# Reshaping a nanobody's interface with a GAF domain protein

The target was a GAF domain-containing protein from Betaproteobacteria, and the binder was a 114-residue nanobody. All structures and binding outcomes here came from computation, not from measurement.

Target sequence: MVNDEQRRLEKLYALGLLDSAPEDFFDTITRVASTILDTPISLISLVDEHRQWFKSKHGVEVSETARDISFCTHAVESGEQLIVENALTDERFARNPLVLNAPNIRFYAGIPIKSLEGYALGTLCVIDEKPKKPTEKELAG

Starting nanobody: QVQLVESGGGLVQAEGSLRLSCLVSGDFLRYFDVGWYRQAPGKQREFVARISVTGRTSYADSVRGRFTISKDNSKKTLYLQMGSLQPEDTAVYYCRLEPFPGYWGQGTQVTVSS

Predicted structure:
Amino acid sequence: MVNDEQRRLEKLYALGLLDSAPEDFFDTITRVASTILDTPISLISLVDEHRQWFKSKHGVEVSETARDISFCTHAVESGEQLIVENALTDERFARNPLVLNAPNIRFYAGIPIKSLEGYALGTLCVIDEKPKKPTEKELAG
Amino acid sequence: QVQLVESGGGLVQAEGSLRLSCLVSGDFLRYFDVGWYRQAPGKQREFVARISVTGRTSYADSVRGRFTISKDNSKKTLYLQMGSLQPEDTAVYYCRLEPFPGYWGQGTQVTVSS
């Protein structure tokens, strides 16, 4: 996977999406995800080398953060869905600046967005300041 | 808690220079986009300059070419180098973690005399 990080970034950059203007297609997806999981925040996050950058954001005005405070990076690195029911009780995130300060994240659920070759480029995620246990049907949506 | 403390303001003659500093608590300067805003008497607070997590900068048209934003993560300090100052630059200058609500410094006064 170490050599794969360089190739992952090449696929990410080839999309030409980083730092681009918002697009209705992506904004519709985050709005729908927020509605389905009944969360105030939904993001399409692209994980760059040193930052995560939000191609779409619903419920927040933040455009990017450092990569090392990103919940989404954990899903990208594993290549798998990440569910954090309560960030205060998760050792990975309990001291995270986004948990200790606004937006005071408690619930995070994210699925990787993958290239055709299978590289995880970012996530579609939902975020809440309240803990949640999503149902299997909500996660399937 | 996030704390932001501005310093370096003062009285300066037109065409002069001044360097503002903003000390940012913890590692927050490294984590987030940060910027400078200013508020002249009787006006709304306005954007001056922003530096991104990766070091990309942007400026209001009114200060482009005269002001330079920079940061030093190891010193936890955001800077604004202000050159060719004009009386219109007189304002209270604030630093901010963008776009967090309520995370402003107390401000530092810059007064440019003719």

The site on the target included a strand carrying Glu64, Thr65 and Ala66, helical patches at Asp68, Ile69, Pro97 and Leu98, and nearby charges at Asp19 and Arg51. The nanobody met it with its three binding loops, CDR1, CDR2 and CDR3. Residues are numbered sequentially along each chain, not by an antibody scheme.

## Phe28 and positions across the three loops

The first mutant put tyrosine in place of the binder's Phe28 and phenylalanine in place of its Thr54. Together, the changes loosened predicted binding relative to the starting design, which remained the running best. Phe28 had rested against the target's Asn101, and Thr54 against its Arg51. The mutant could not be placed reliably on the target. A large ring may have crowded Arg51, but neither change was tested alone.

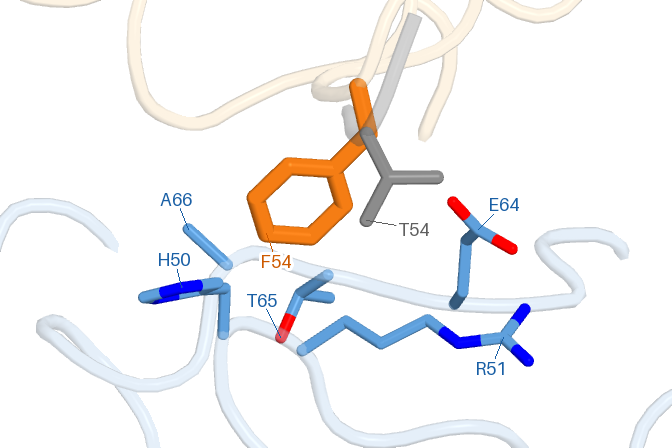
Phenylalanine in place of Thr54 near the target's His50, Arg51 and Glu64, with the old side chain gray, the new one orange and target residues blue. Here and below, any dashes link polar atoms that lie close in one sampled model; the description keeps to bonds found in a majority of the models.

Threonine in place of both Val34 in CDR1 and Ser52 in CDR2 made the binder more potent in the prediction, and this mutant became the running best. Position 34 made no lasting contact before or after, while position 52 only grazed the target's Glu64 either way. Those contacts did not explain the gain, and the credit belonged to the pair.

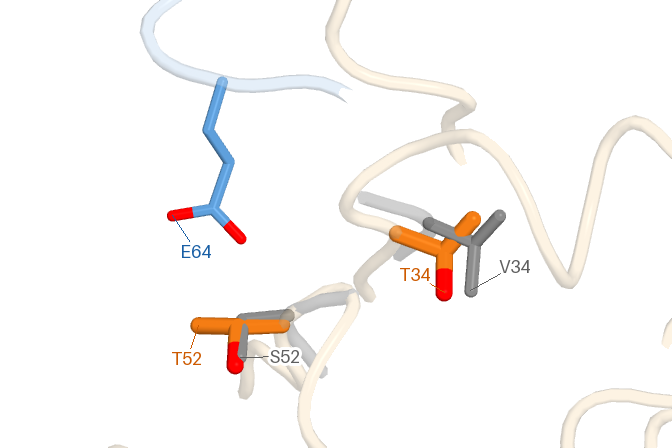
Threonine in place of Ser52 and Val34, shown with the target's Glu64.

Computationally, the binder with leucine in place of Phe28 and valine in place of Pro99 bound comparably to the running best. Leu28 only brushed the target's Asn101. Where Pro99 had leaned on the target's Val62, valine made glancing contact with Val62 and Ala102. Meanwhile, the binder's Phe100 settled against the target's Val60, perhaps offsetting the lighter contacts. Neither change was kept.

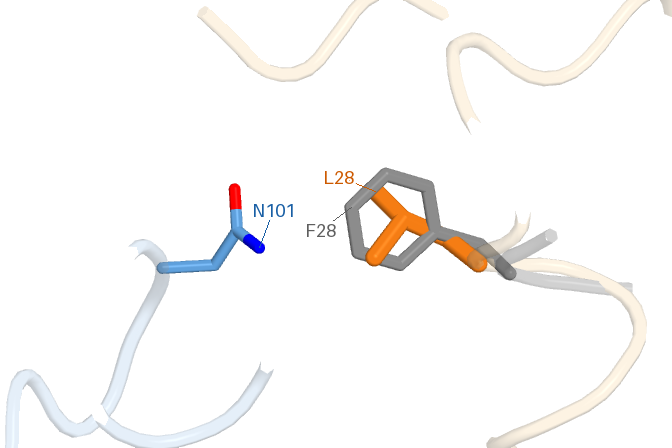
Leucine in place of Phe28, beside the target's Asn101.

With tryptophan in place of Phe28, the modelled interface became neither stronger nor weaker. The larger ring still met the target's Asn101 and also reached Pro97. That extra surface brought no clear benefit, so phenylalanine stayed.

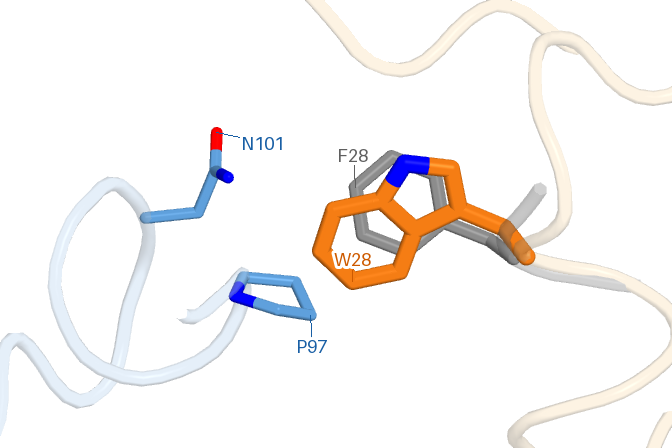
Tryptophan in place of Phe28, with the target's Pro97 and Asn101.

## Along the target's strand and its charged neighbors

Tyrosine in place of the binder's Arg56 was expected to lower affinity. In the running best, this arginine formed salt bridges with the target's Asp19 and Glu64, despite lying near the similarly positive Arg51. With tyrosine, no dependable pose emerged. Attraction to the acidic residues probably outweighed the repulsion, and a neutral ring could not supply it. Arginine stayed.

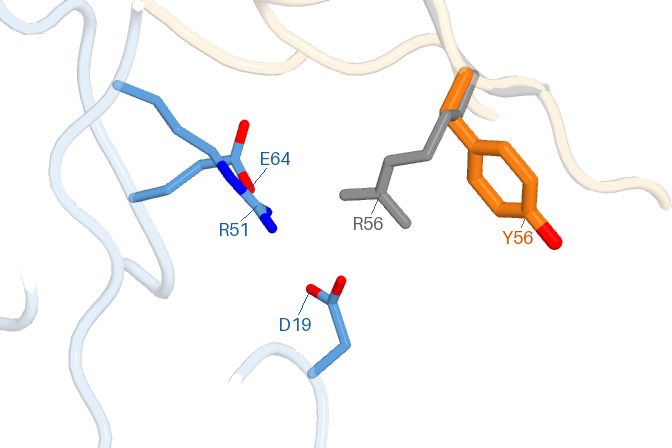
Tyrosine in place of Arg56, near the target's Asp19, Arg51 and Glu64.

Built into the running best, tryptophan in place of Tyr31 and glutamate in place of Thr54 loosened predicted binding. Tyr31 had made a backbone-to-backbone hydrogen bond with the target's Ala66 while its ring lay against Ile69 and Pro97. Glutamate might seem a natural partner for the target's Arg51, but the mutant's placement was too uncertain to show such a pairing. Either change could have been responsible, and both were dropped.

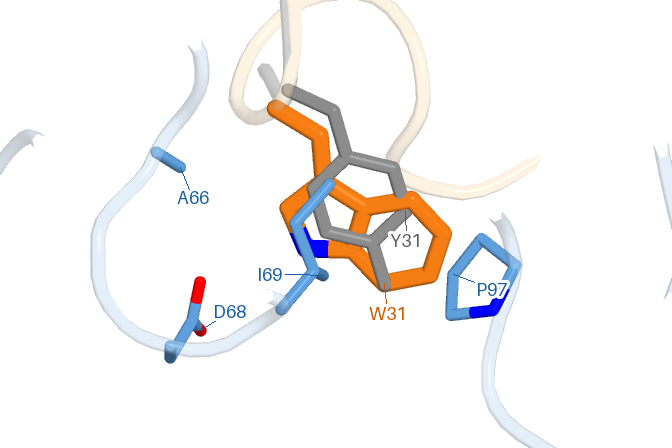
Tryptophan in place of Tyr31, with the target's Ala66, Asp68, Ile69 and Pro97.

Leucine in place of Val53 left the binder about equally potent in the model. Like valine, it lay along the target's Glu64, Thr65 and Ala66. However, the backbone hydrogen bond from position 53 to Glu64 disappeared, as did the salt bridge from the binder's Arg56 to Glu64. Those links therefore seemed dispensable, though valine was retained.

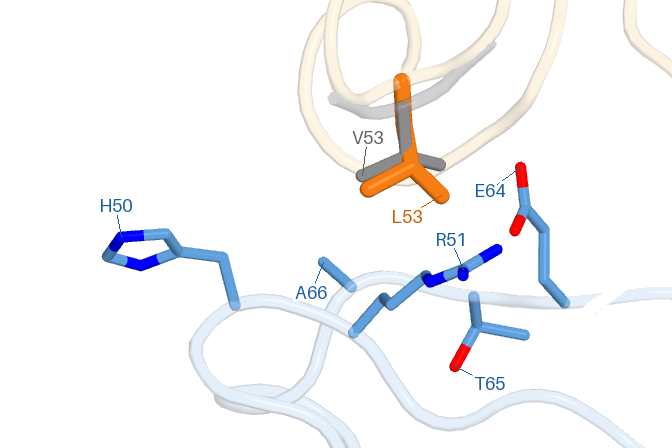
Leucine in place of Val53, beside the target's Glu64, Thr65 and Ala66.

## The middle of CDR1 and the CDR2 turn

In the calculations, the binder with proline in place of Phe32 bound far less favorably than the running best. Phenylalanine had nestled among the target's Thr65, Ile69 and Leu98, a largely nonpolar patch well suited to an aromatic ring. The mutant had no convincing pose and was discarded. Proline removes the ring and restricts the backbone, so both packing and loop shape may have suffered.

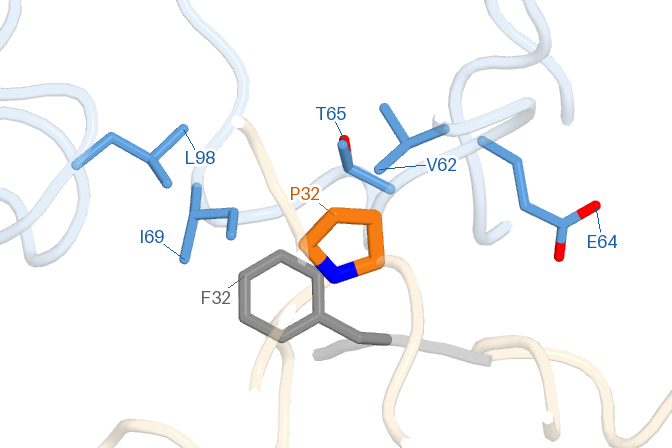
Proline in place of Phe32, near the target's Thr65, Ile69 and Leu98.

With aspartate in place of the binder's Arg30, the predicted interface became weaker. Arginine had formed a salt bridge with the target's Asp68, and the mutant could not be positioned with any certainty. Losing the positive charge probably hurt, and facing one acid with another may have added repulsion. The change was not kept.

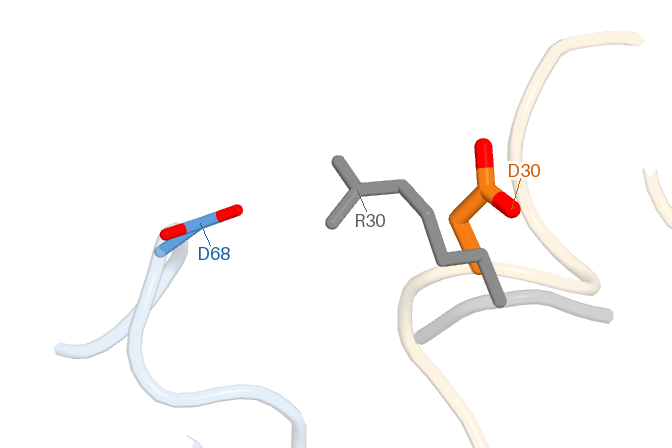
Aspartate in place of Arg30, opposite the target's Asp68.

Histidine in place of Tyr31 was expected to lower affinity sharply. No reliable pose was found, and tyrosine stayed. Histidine could in principle make the same backbone hydrogen bond to the target's Ala66, which pointed to the side chain: a smaller, more polar ring probably covered Ile69 and Pro97 less well. The earlier tryptophan mutant gave no sign that a bigger ring helped, though its second change clouded that comparison.

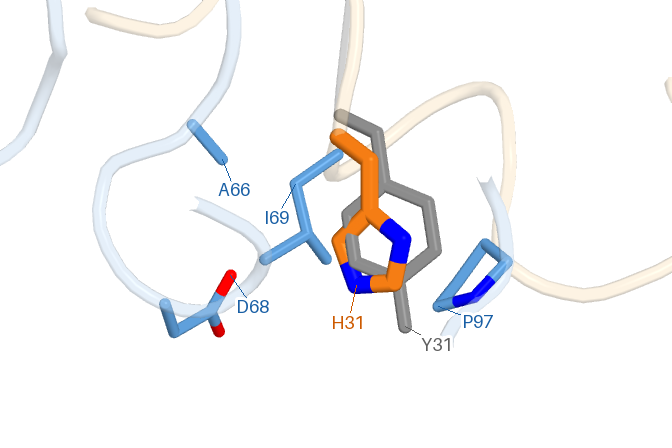
Histidine in place of Tyr31, with the target's Ala66, Asp68, Ile69 and Pro97.

Introduced into CDR2, aspartate in place of Gly55 preserved predicted binding. Neither residue made sustained contact with the target, which may be why an added charge was tolerated. With nothing gained, glycine remained.

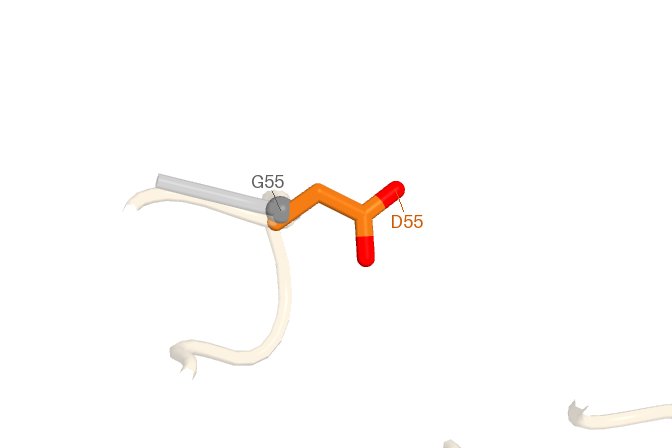
Aspartate in place of Gly55, with no target residue close enough to draw.

Asparagine in place of Arg30 made the binder less potent in the prediction, and it was set aside. The arrangement with a salt bridge to the target's Asp68 again gave way to an uncertain pose. Because asparagine is neutral, repulsion could not account for both results at this position. Loss of arginine's charge and reach was the likelier common cause.

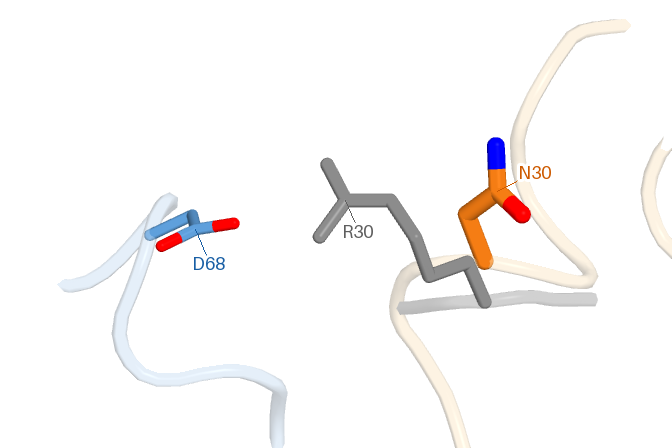
Asparagine in place of Arg30, opposite the target's Asp68.

## CDR3 and position 56

Computationally, the binder with serine in place of Gly102 bound more favorably than the running best, and took over that role. Position 102 had no persistent target contact in either form. Nearby, the binder's Phe100 came to rest on the target's Val60, while Pro99 lost its contact with Val62. Serine may have shifted the shape of CDR3. The Val60 contact alone was an incomplete explanation, since it had appeared earlier without an overall gain.

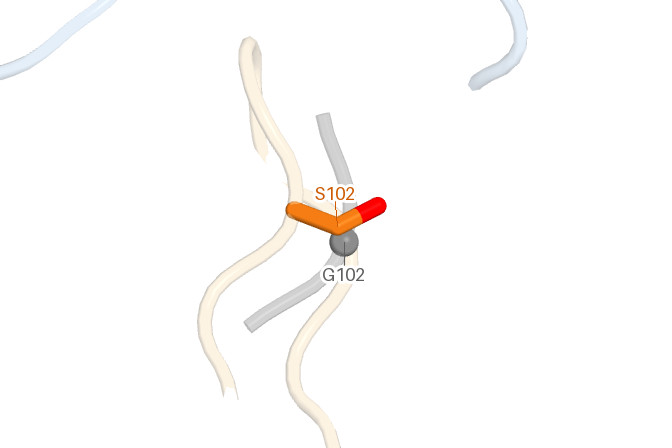
Serine in place of Gly102, with no target residue close enough to draw.

With tyrosine in place of Arg56, now on the Ser102 background, the modelled interface became weaker. Arginine had still bridged to the target's Asp19 and Glu64, whereas tyrosine held no consistent contact. This supported the inference that the site favored a positive charge here, and arginine stayed.

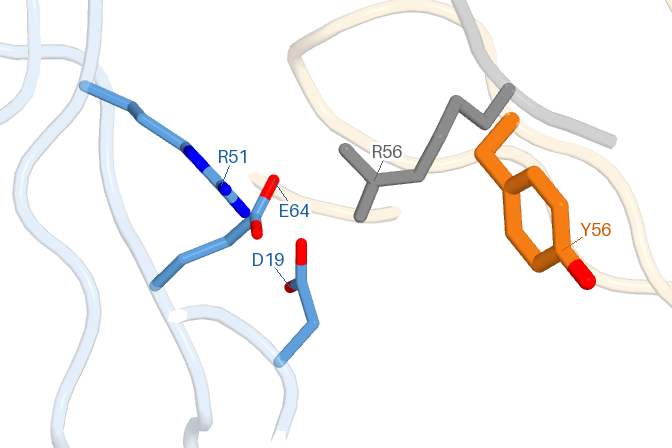
Tyrosine in place of Arg56, shown with the target's Asp19, Arg51 and Glu64.

Glycine in place of Pro99 was expected to raise affinity greatly, and this mutant became the running best. Proline no longer had a stable contact, and glycine only skimmed the target's Val62. The neighboring Phe100, however, gained contact with the target's Thr65, while the binder's Val53 lost its backbone hydrogen bond to Glu64. Exchanging a rigid residue for a flexible one plausibly let CDR3 seat its aromatic ring better.

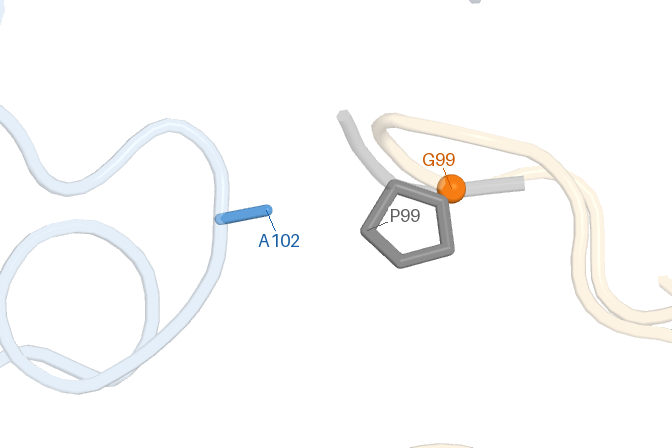
Glycine in place of Pro99, near the target's Ala102.

## The assembled interface

The best design overall carried Thr34, Thr52, Gly99 and Ser102. It was predicted to bind far better than the starting nanobody, with a confidently modelled interface.

Final nanobody: QVQLVESGGGLVQAEGSLRLSCLVSGDFLRYFDTGWYRQAPGKQREFVARITVTGRTSYADSVRGRFTISKDNSKKTLYLQMGSLQPEDTAVYYCRLEGFPSYWGQGTQVTVSS

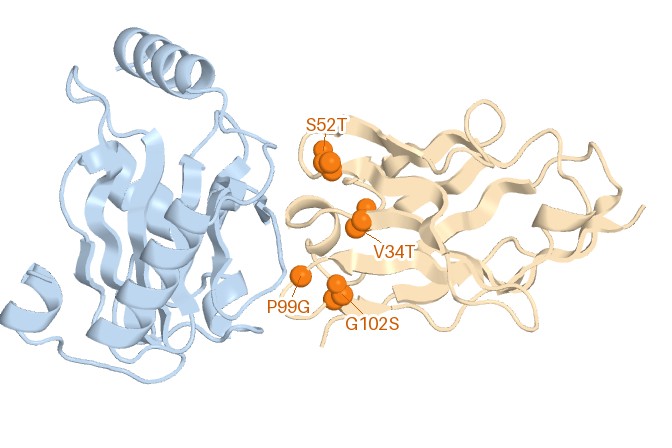
The final complex, with the target pale blue, the binder pale orange and side chains that differ from the start as orange spheres.

## What this target wants from a binder

The predictions favored aromatic rings on the target's nonpolar patches. The binder's Tyr31 covered Ile69 and Pro97 while its backbone bonded to Ala66, and Phe32 sat against Thr65, Ile69 and Leu98. In the final design, Phe100 fitted against the target's Phe54, Val60, Val62, Thr65, Leu98 and Pro103. They also favored arginine at binder positions 30 and 56, paired with the target's Asp68 and Asp19.

The changes that helped made little direct contact: glycine at 99 and serine at 102, which probably helped position Phe100, and the paired threonines at 34 and 52. Tryptophan at 28, leucine at 53 and aspartate at 55 were tolerated without benefit.

The predictions argued against proline at 32, histidine at 31, and replacing either arginine. Threonine remained the cautious choice at binder position 54, where larger residues appeared only in double mutants predicted to bind less well.